Scientist: The target is the T9SS type A sorting domain-containing protein from Chlorobiota bacterium.
Target sequence: MKQALRILMWLGATVALWASWSSPPQTGSSPPILQPSLQQSDRRTIADSLPRENRIHSIRESNGEYLLVIELATDQMRLDIGVYNLLGKRVATVYQGRAAAGVREYPIPTAGLPNGIYICVVQGNGFRLAQKFALSR
Starting binder: MTFYEELEEALETFKRELEESDDPEAVEERHMERLSRLLNKYDDVDPAEVLERLKAGGRFYEAYERALQ

Here is the predicted structure of the unmutated complex.
Amino acid sequence: MKQALRILMWLGATVALWASWSSPPQTGSSPPILQPSLQQSDRRTIADSLPRENRIHSIRESNGEYLLVIELATDQMRLDIGVYNLLGKRVATVYQGRAAAGVREYPIPTAGLPNGIYICVVQGNGFRLAQKFALSR
Amino acid sequence: MTFYEELEEALETFKRELEESDDPEAVEERHMERLSRLLNKYDDVDPAEVLERLKAGGRFYEAYERALQ
Repeated sequence: MKQALRILMWLGATVALWASWSSPPQTGSSPPILQPSLQQSDRRTIADSLPRENRIHSIRESNGEYLLVIELATDQMRLDIGVYNLLGKRVATVYQGRAAAGVREYPIPTAGLPNGIYICVVQGNGFRLAQKFALSR
Repeated sequence: MTFYEELEEALETFKRELEESDDPEAVEERHMERLSRLLNKYDDVDPAEVLERLKAGGRFYEAYERALQ
């Protein structure tokens, strides 16, 4: 289902890539999530921003340190974030435990890992997300 | 060729090299380099699905090591 094909429905969701990471207008002119305004002045209109979704925003590297940035749609009672090598072996734990909805950042422990490509997996209630990243020192 | 076809070829090569080689660490390194190149070549694959396939290769490697003991 998630063959990345609901793009038509995600016209607004593609805006997630438009977030302010690229020299965007700084204020005011950034579109709100997905829609400029729902004010067709109908109070009976269900107030809907589109729901948040569970996603990995990025894995950022700075001076050999790696930071995972994710978004959680709902509170998580058993969030599990691990790093796997290309033999599928879990080689590090990034986080395990409860996490509140919203944007979260976690340092990825990379000490002792050889250079190469790894897969970071974010597992929560009803979802499993992964992103590859290259470890280079 | 699609990513998953290339991945299956890589897994078959890995199994064959393990069975033929007297140096499983070198085979593992070649396998991980081959997978790294494959994953760099395709940027639109779902790494969660890929990981499940990679775990199968890892289980084969572990079974191979046990058989050597």
Colleague: Structures and binding changes alike are computed here; nothing has been measured.

Scientist: First trial: P47→E with A48→V, both in the binder's helix 3. What's the binding outcome?
Colleague: A predicted improvement, so both mutations enter the baseline. P47 sits against the target's A130 and Q131. E47 keeps those contacts, reaches K132 as well, and its side chain hydrogen-bonds to K132's backbone. A48 only grazes A130, while V48 covers R128, L129 and A130. The likely reason is extra reach at both positions, plus a negative charge near a lysine.

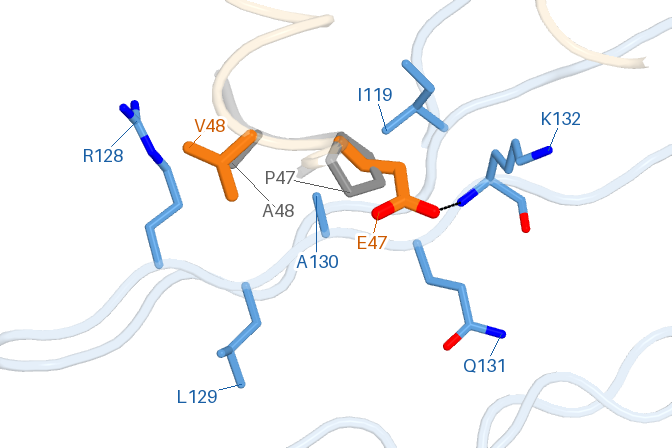
Close-up of P47→E and A48→V, old side chains gray, new ones orange and target residues blue, including R128, A130, Q131 and K132. Only one of the repeated predictions is pictured each time, with dashes for its possible hydrogen bonds; the discussion ignores those that don't recur across predictions.

Scientist: Next, E28→P in helix 2 and V50→F in helix 3. Which direction does binding move?
Colleague: Downward, by prediction, and the baseline stays put. P28 still touches the target's L87, as E28 does. F50 gains L86 and a fuller contact with I119, which V50 barely meets. But M32 loses N85, and the backbone hydrogen bonds from L39 and Y42 to K132 disappear. Proline often disturbs a helix, which may be why, though the trial can't separate the two mutations.

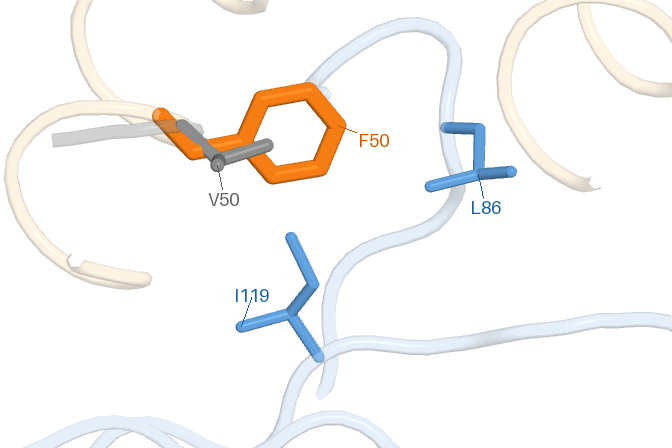
Close-up of V50→F, with the target's L86 and I119 drawn.

Scientist: Now V50→I and L51→A, neighbors in helix 3. Does the pair reduce binding to the target?
Colleague: Yes, by a large predicted margin, and neither is kept. I50 packs against I119, but L51's contacts with the target's Y84 and G88 shrink to a light brush of I119 and V121 from A51. The binder shifts, and the L39 and Y42 backbone bonds to K132 go, along with K55's contact with G88. Alanine is probably too small to fill leucine's place.

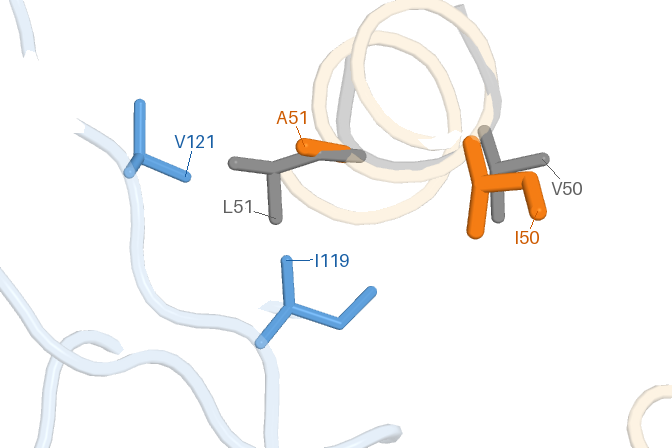
Close-up of L51→A and V50→I, the old binder laid onto the new pose, with the target's I119 and V121 drawn.

Scientist: Still in helix 3: E47→M and L51→F. What's the binding outcome?
Colleague: An improvement, as modelled, and both join the baseline. M47 gives up E47's side-chain hydrogen bond but adds I119 to A130, Q131 and K132. F51 keeps Y84, drops G88, and picks up V121 and R128. The pose shifts and Y42's backbone bond to K132 is lost. Greater hydrophobic and aromatic contact plausibly outweighs that, but the credit can't be divided.

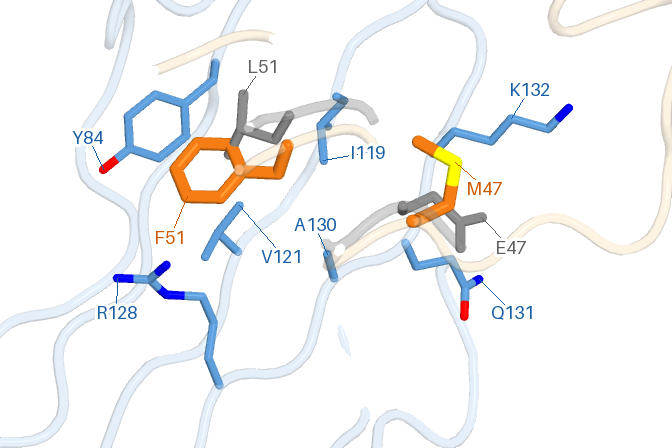
Close-up of E47→M and L51→F, with target residues including Y84, I119, V121 and R128 drawn.

Scientist: What about M47→L and L54→Q, also in helix 3? Which direction does binding move?
Colleague: Far downward in the predictions, so the baseline is unchanged. M47 covers I119, A130, Q131 and K132, and L54 rests on the target's L86. With the mutations, the model finds no placement it trusts, so there are no new contacts to read. A polar glutamine facing a leucine is one plausible problem.

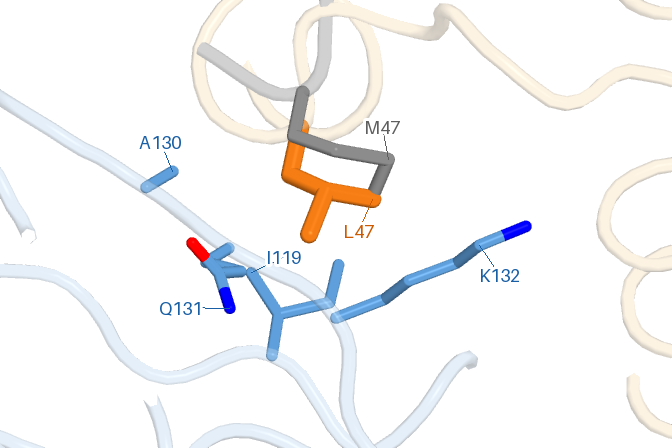
Close-up of M47→L, the variant laid onto the earlier design's pose, with the target's I119, A130, Q131 and K132 drawn.

Scientist: Four together: S36→P and L39→I in helix 2, V48→A and E65→K in helix 3. Do they reduce binding?
Colleague: Yes, heavily, by prediction, and none is carried forward. S36 lightly touches the target's L86 and I117. L39 packs on both and bonds through its backbone to K132. V48 covers R128, L129 and A130, while E65 has no steady contact. The variant's pose is too uncertain to interpret. A proline within helix 2 is a plausible culprit, but not an isolated one.

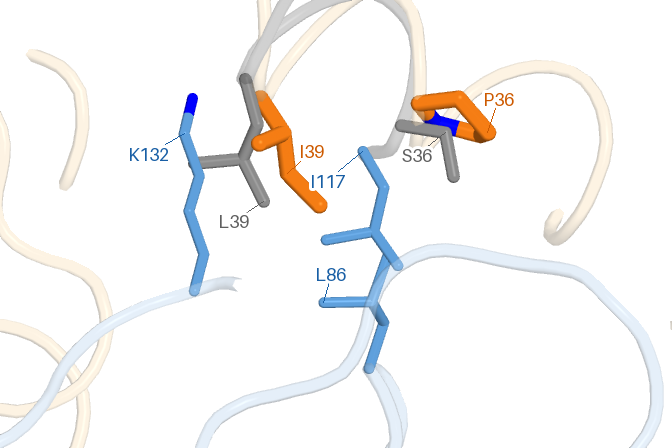
Close-up of L39→I and S36→P, the variant laid onto the earlier design's pose, with the target's L86, I117 and K132 drawn.

Scientist: Two milder swaps in helix 3: V48→I and L54→M. What's the binding outcome?
Colleague: A large predicted reduction; the baseline holds. Yet I48 meets the same R128, L129 and A130 as V48, and M54 meets the same L86 as L54. The pose moves, but the contacts don't explain so big a drop.

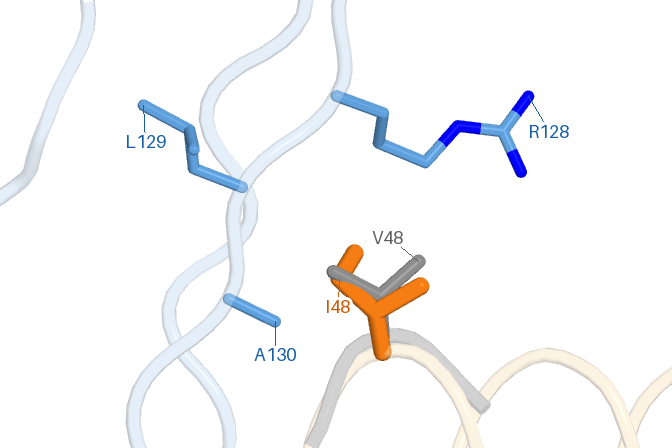
Close-up of V48→I, with the target's R128, L129 and A130 drawn.

Scientist: In helix 2, H31→L and L35→F. Which direction does binding move?
Colleague: Sharply downward, as predicted, so both are dropped. L31 makes a fuller contact with the target's L87 than H31 does, and F35 stays on L86 just as L35 does. Nothing in those contacts accounts for the loss. The bulk of phenylalanine may fit poorly, but that's a guess.

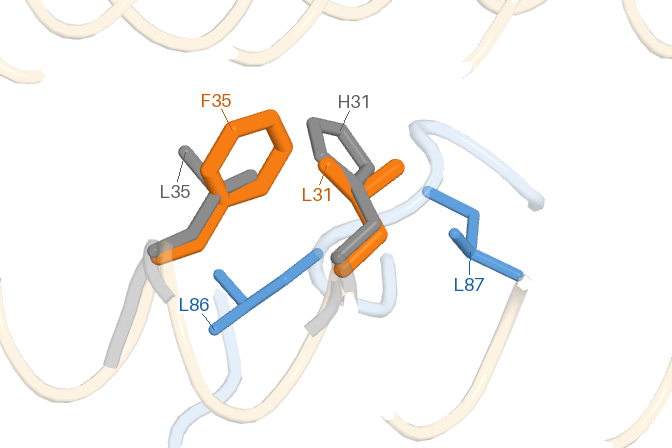
Close-up of L35→F and H31→L, with the target's L86 and L87 drawn.

Scientist: Then E28→K and L35→V in helix 2, with G58→R in helix 3. Do they reduce binding to the target?
Colleague: No, they're predicted to increase it, and all three join the baseline. K28 keeps E28's contact with L87, and V35 keeps L35's with L86. The visible gain is at 58, where glycine has no steady contact and R58 lies along L87, G88 and K89. The pose shifts too. Arginine's length probably helps it reach that loop, though its share of the gain is untested.

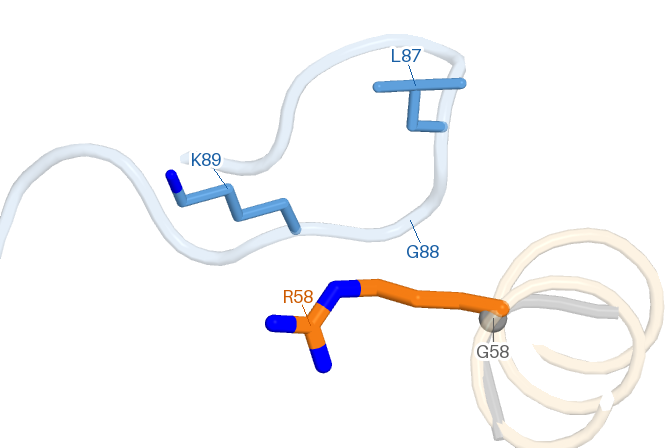
Close-up of G58→R, the old binder laid onto the new pose, with the target's L87, G88 and K89 drawn.

Scientist: E8→W in helix 1, L39→Y in helix 2, L54→T and K55→T in helix 3. What's the binding outcome?
Colleague: A large reduction, by prediction, and none is kept. E8 packs on the target's W21, L39 on L86 and I117 with its backbone bond to K132, and L54 on L86. K55 sits near R128, like charge by like charge. The mutated version has no reliable pose. Threonine offers less greasy surface than leucine at 54, which may contribute.

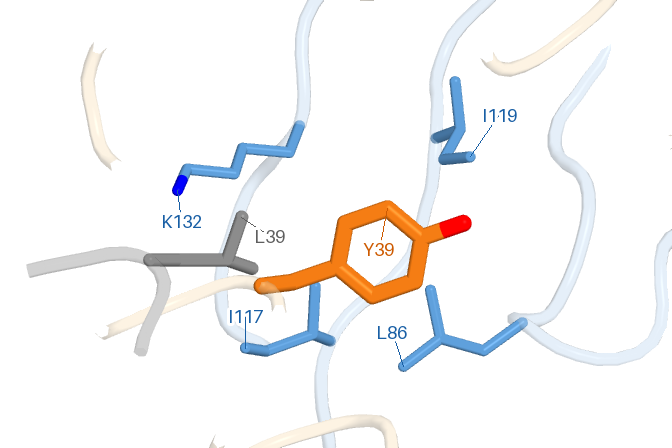
Close-up of L39→Y, with the target's L86, I117, I119 and K132 drawn.

Scientist: Y4→E in helix 1, D43→K in a loop, K55→L and G57→S in helix 3. Which direction does binding move?
Colleague: Upward, in the predictions, and all four enter the baseline. Positions 4, 43 and 57 have no steady target contact before or after. L55 only skims G88, but it removes a positive charge from beside R128, which is a plausible source of the gain. Elsewhere, the binder's F60 now packs on the target's M9.

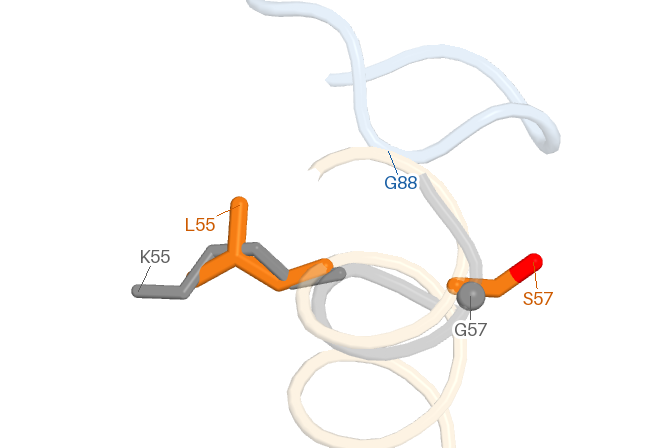
Close-up of K55→L and G57→S, the old binder laid onto the new pose, with the target's G88 drawn.

Scientist: S36→V in helix 2, D46→S in a loop and R58→F in helix 3. Do these reduce binding?
Colleague: Yes, strongly, by prediction, so the baseline stays. S36 lightly touches L86 and I117, D46 touches nothing steadily, and R58 packs on G88 and K89. The model can't place the variant with confidence. Losing arginine's long, polar side chain at that loop may matter, but the three mutations aren't separated.

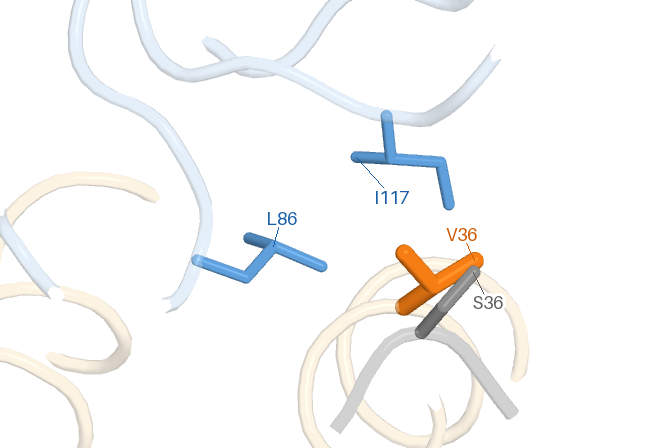
Close-up of S36→V, the variant laid onto the earlier design's pose, with the target's L86 and I117 drawn.

Scientist: S36→Y in helix 2 and V48→R in helix 3. What's the binding outcome?
Colleague: A predicted reduction, and neither is adopted. Y36 packs more fully on I117, but R48 keeps only R128 and loses L129 and A130. F60 also comes away from M9. Placing arginine against the target's own R128 brings like charges together, a likely cost.

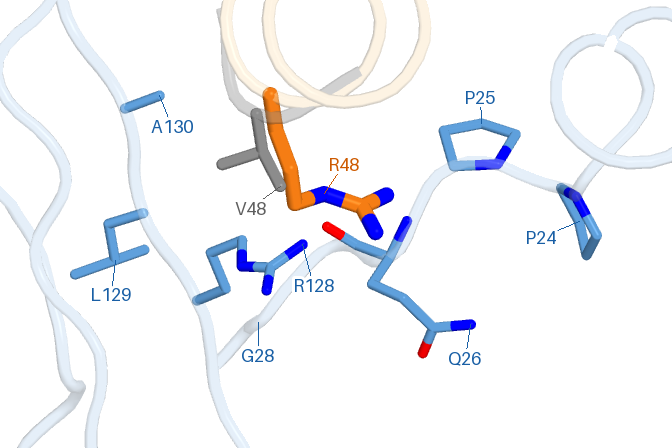
Close-up of V48→R, with target residues including R128, L129 and A130 drawn.

Scientist: E25→D and M32→Q in helix 2, plus M47→E in helix 3. Which direction does binding move?
Colleague: Nowhere, as modelled; it stays about flat, and the baseline is kept. Position 25 makes no steady contact. Q32 holds L86 and L87 but loses N85. E47 trades I119 for a side-chain hydrogen bond to K132's backbone. The pose shifts: L39 gains K132, while E19 loses R6, F51 loses I119 and F60 loses M9. Gains and losses seem to offset.

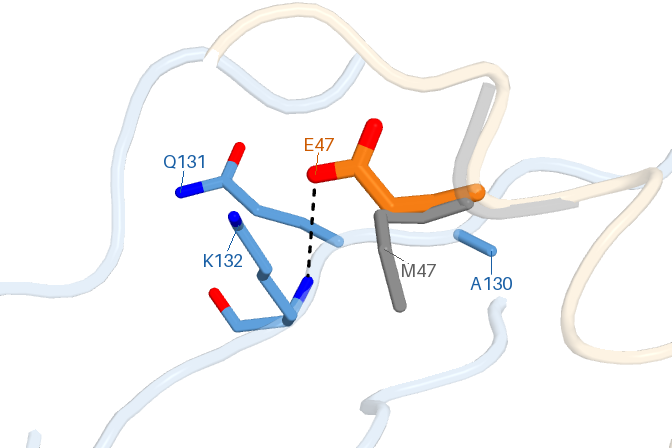
Close-up of M47→E, the old binder laid onto the new pose, with the target's A130, Q131 and K132 drawn.

Scientist: K15→Y in helix 1, H31→F in helix 2 and M47→S in helix 3. Do they reduce binding?
Colleague: Yes, by a wide predicted margin, and all three are left out. K15 packs on the target's W10, H31 grazes L86 and L87, and M47 spans I119 to K132. No trustworthy pose emerges for the variant. Serine is short and likely leaves much of methionine's contact unfilled.

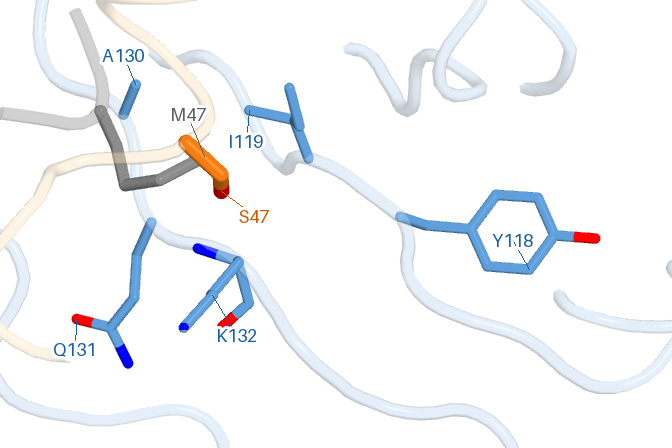
Close-up of M47→S, the variant laid onto the earlier design's pose, with target residues including I119, A130, Q131 and K132 drawn.

Scientist: E33→R in helix 2 with M47→E in helix 3. What's the binding outcome?
Colleague: No meaningful shift is predicted, and the baseline stands. Position 33 has no steady target contact either way. E47 again swaps I119 for the side-chain bond to K132's backbone. L39 gains K132, while E19 loses R6 and F51 loses I119. The polar bond probably makes up for the lost hydrophobic contact.

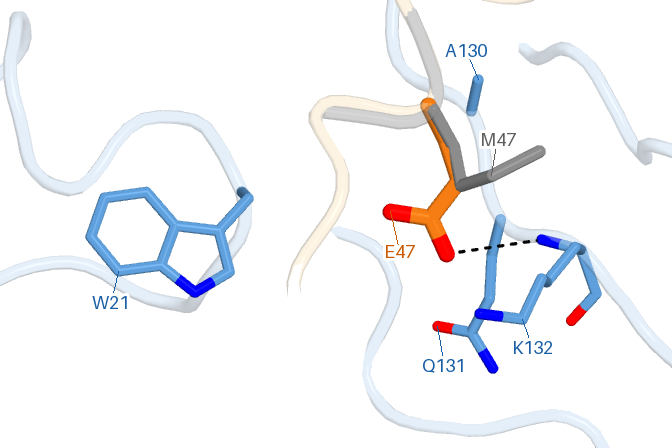
Close-up of M47→E, the old binder laid onto the new pose, with the target's W21, A130, Q131 and K132 drawn.

Scientist: So which design finishes as the best?
Colleague: The baseline set by Y4→E, D43→K, K55→L and G57→S, predicted to bind far better than the start.
Final sequence: MTFEEELEEALETFKRELEESDDPEAVKERHMERVSRLLNKYKDVDMVEVFERLLASRRFYEAYERALQ

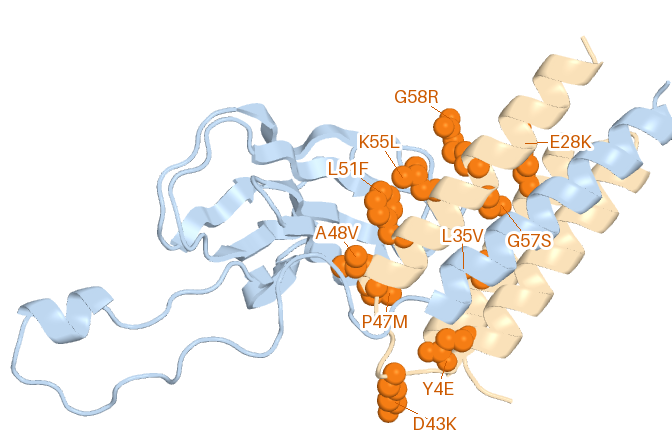
The whole final complex, target pale blue and binder pale orange, with side chains that differ from the start as orange spheres.

Scientist: What does this target want from a binder?
Colleague: The predictions favor a mostly hydrophobic helix 3 along the target's strands. Position 47 needs reach: methionine and glutamate both serve, while leucine and serine appear only in losing combinations. Valine suits 48; alanine, isoleucine and arginine there all come with losses. At 51, a large side chain looks better than alanine, and phenylalanine arrives with a gain. Leucine at 54 is worth keeping, since every trial replacing it falls far, though always in company.

Around the target's loop from N85 to K89, valine at 35 and arginine at 58 belong to a winning set, while phenylalanine at either position accompanies a large loss. In helix 2, L39 deserves protection: it covers L86 and I117 and holds K132 through its backbone. S36 is best left alone on present evidence. Helix 1 and the end of helix 3 reach the target's own helix, where K15 meets W10 and F60 meets M9.

What to avoid is proline within helix 2, polar replacements at 54, and extra positive charge beside R128. Most of these mutations were tested together, so each is a lead to test singly, not a settled rule.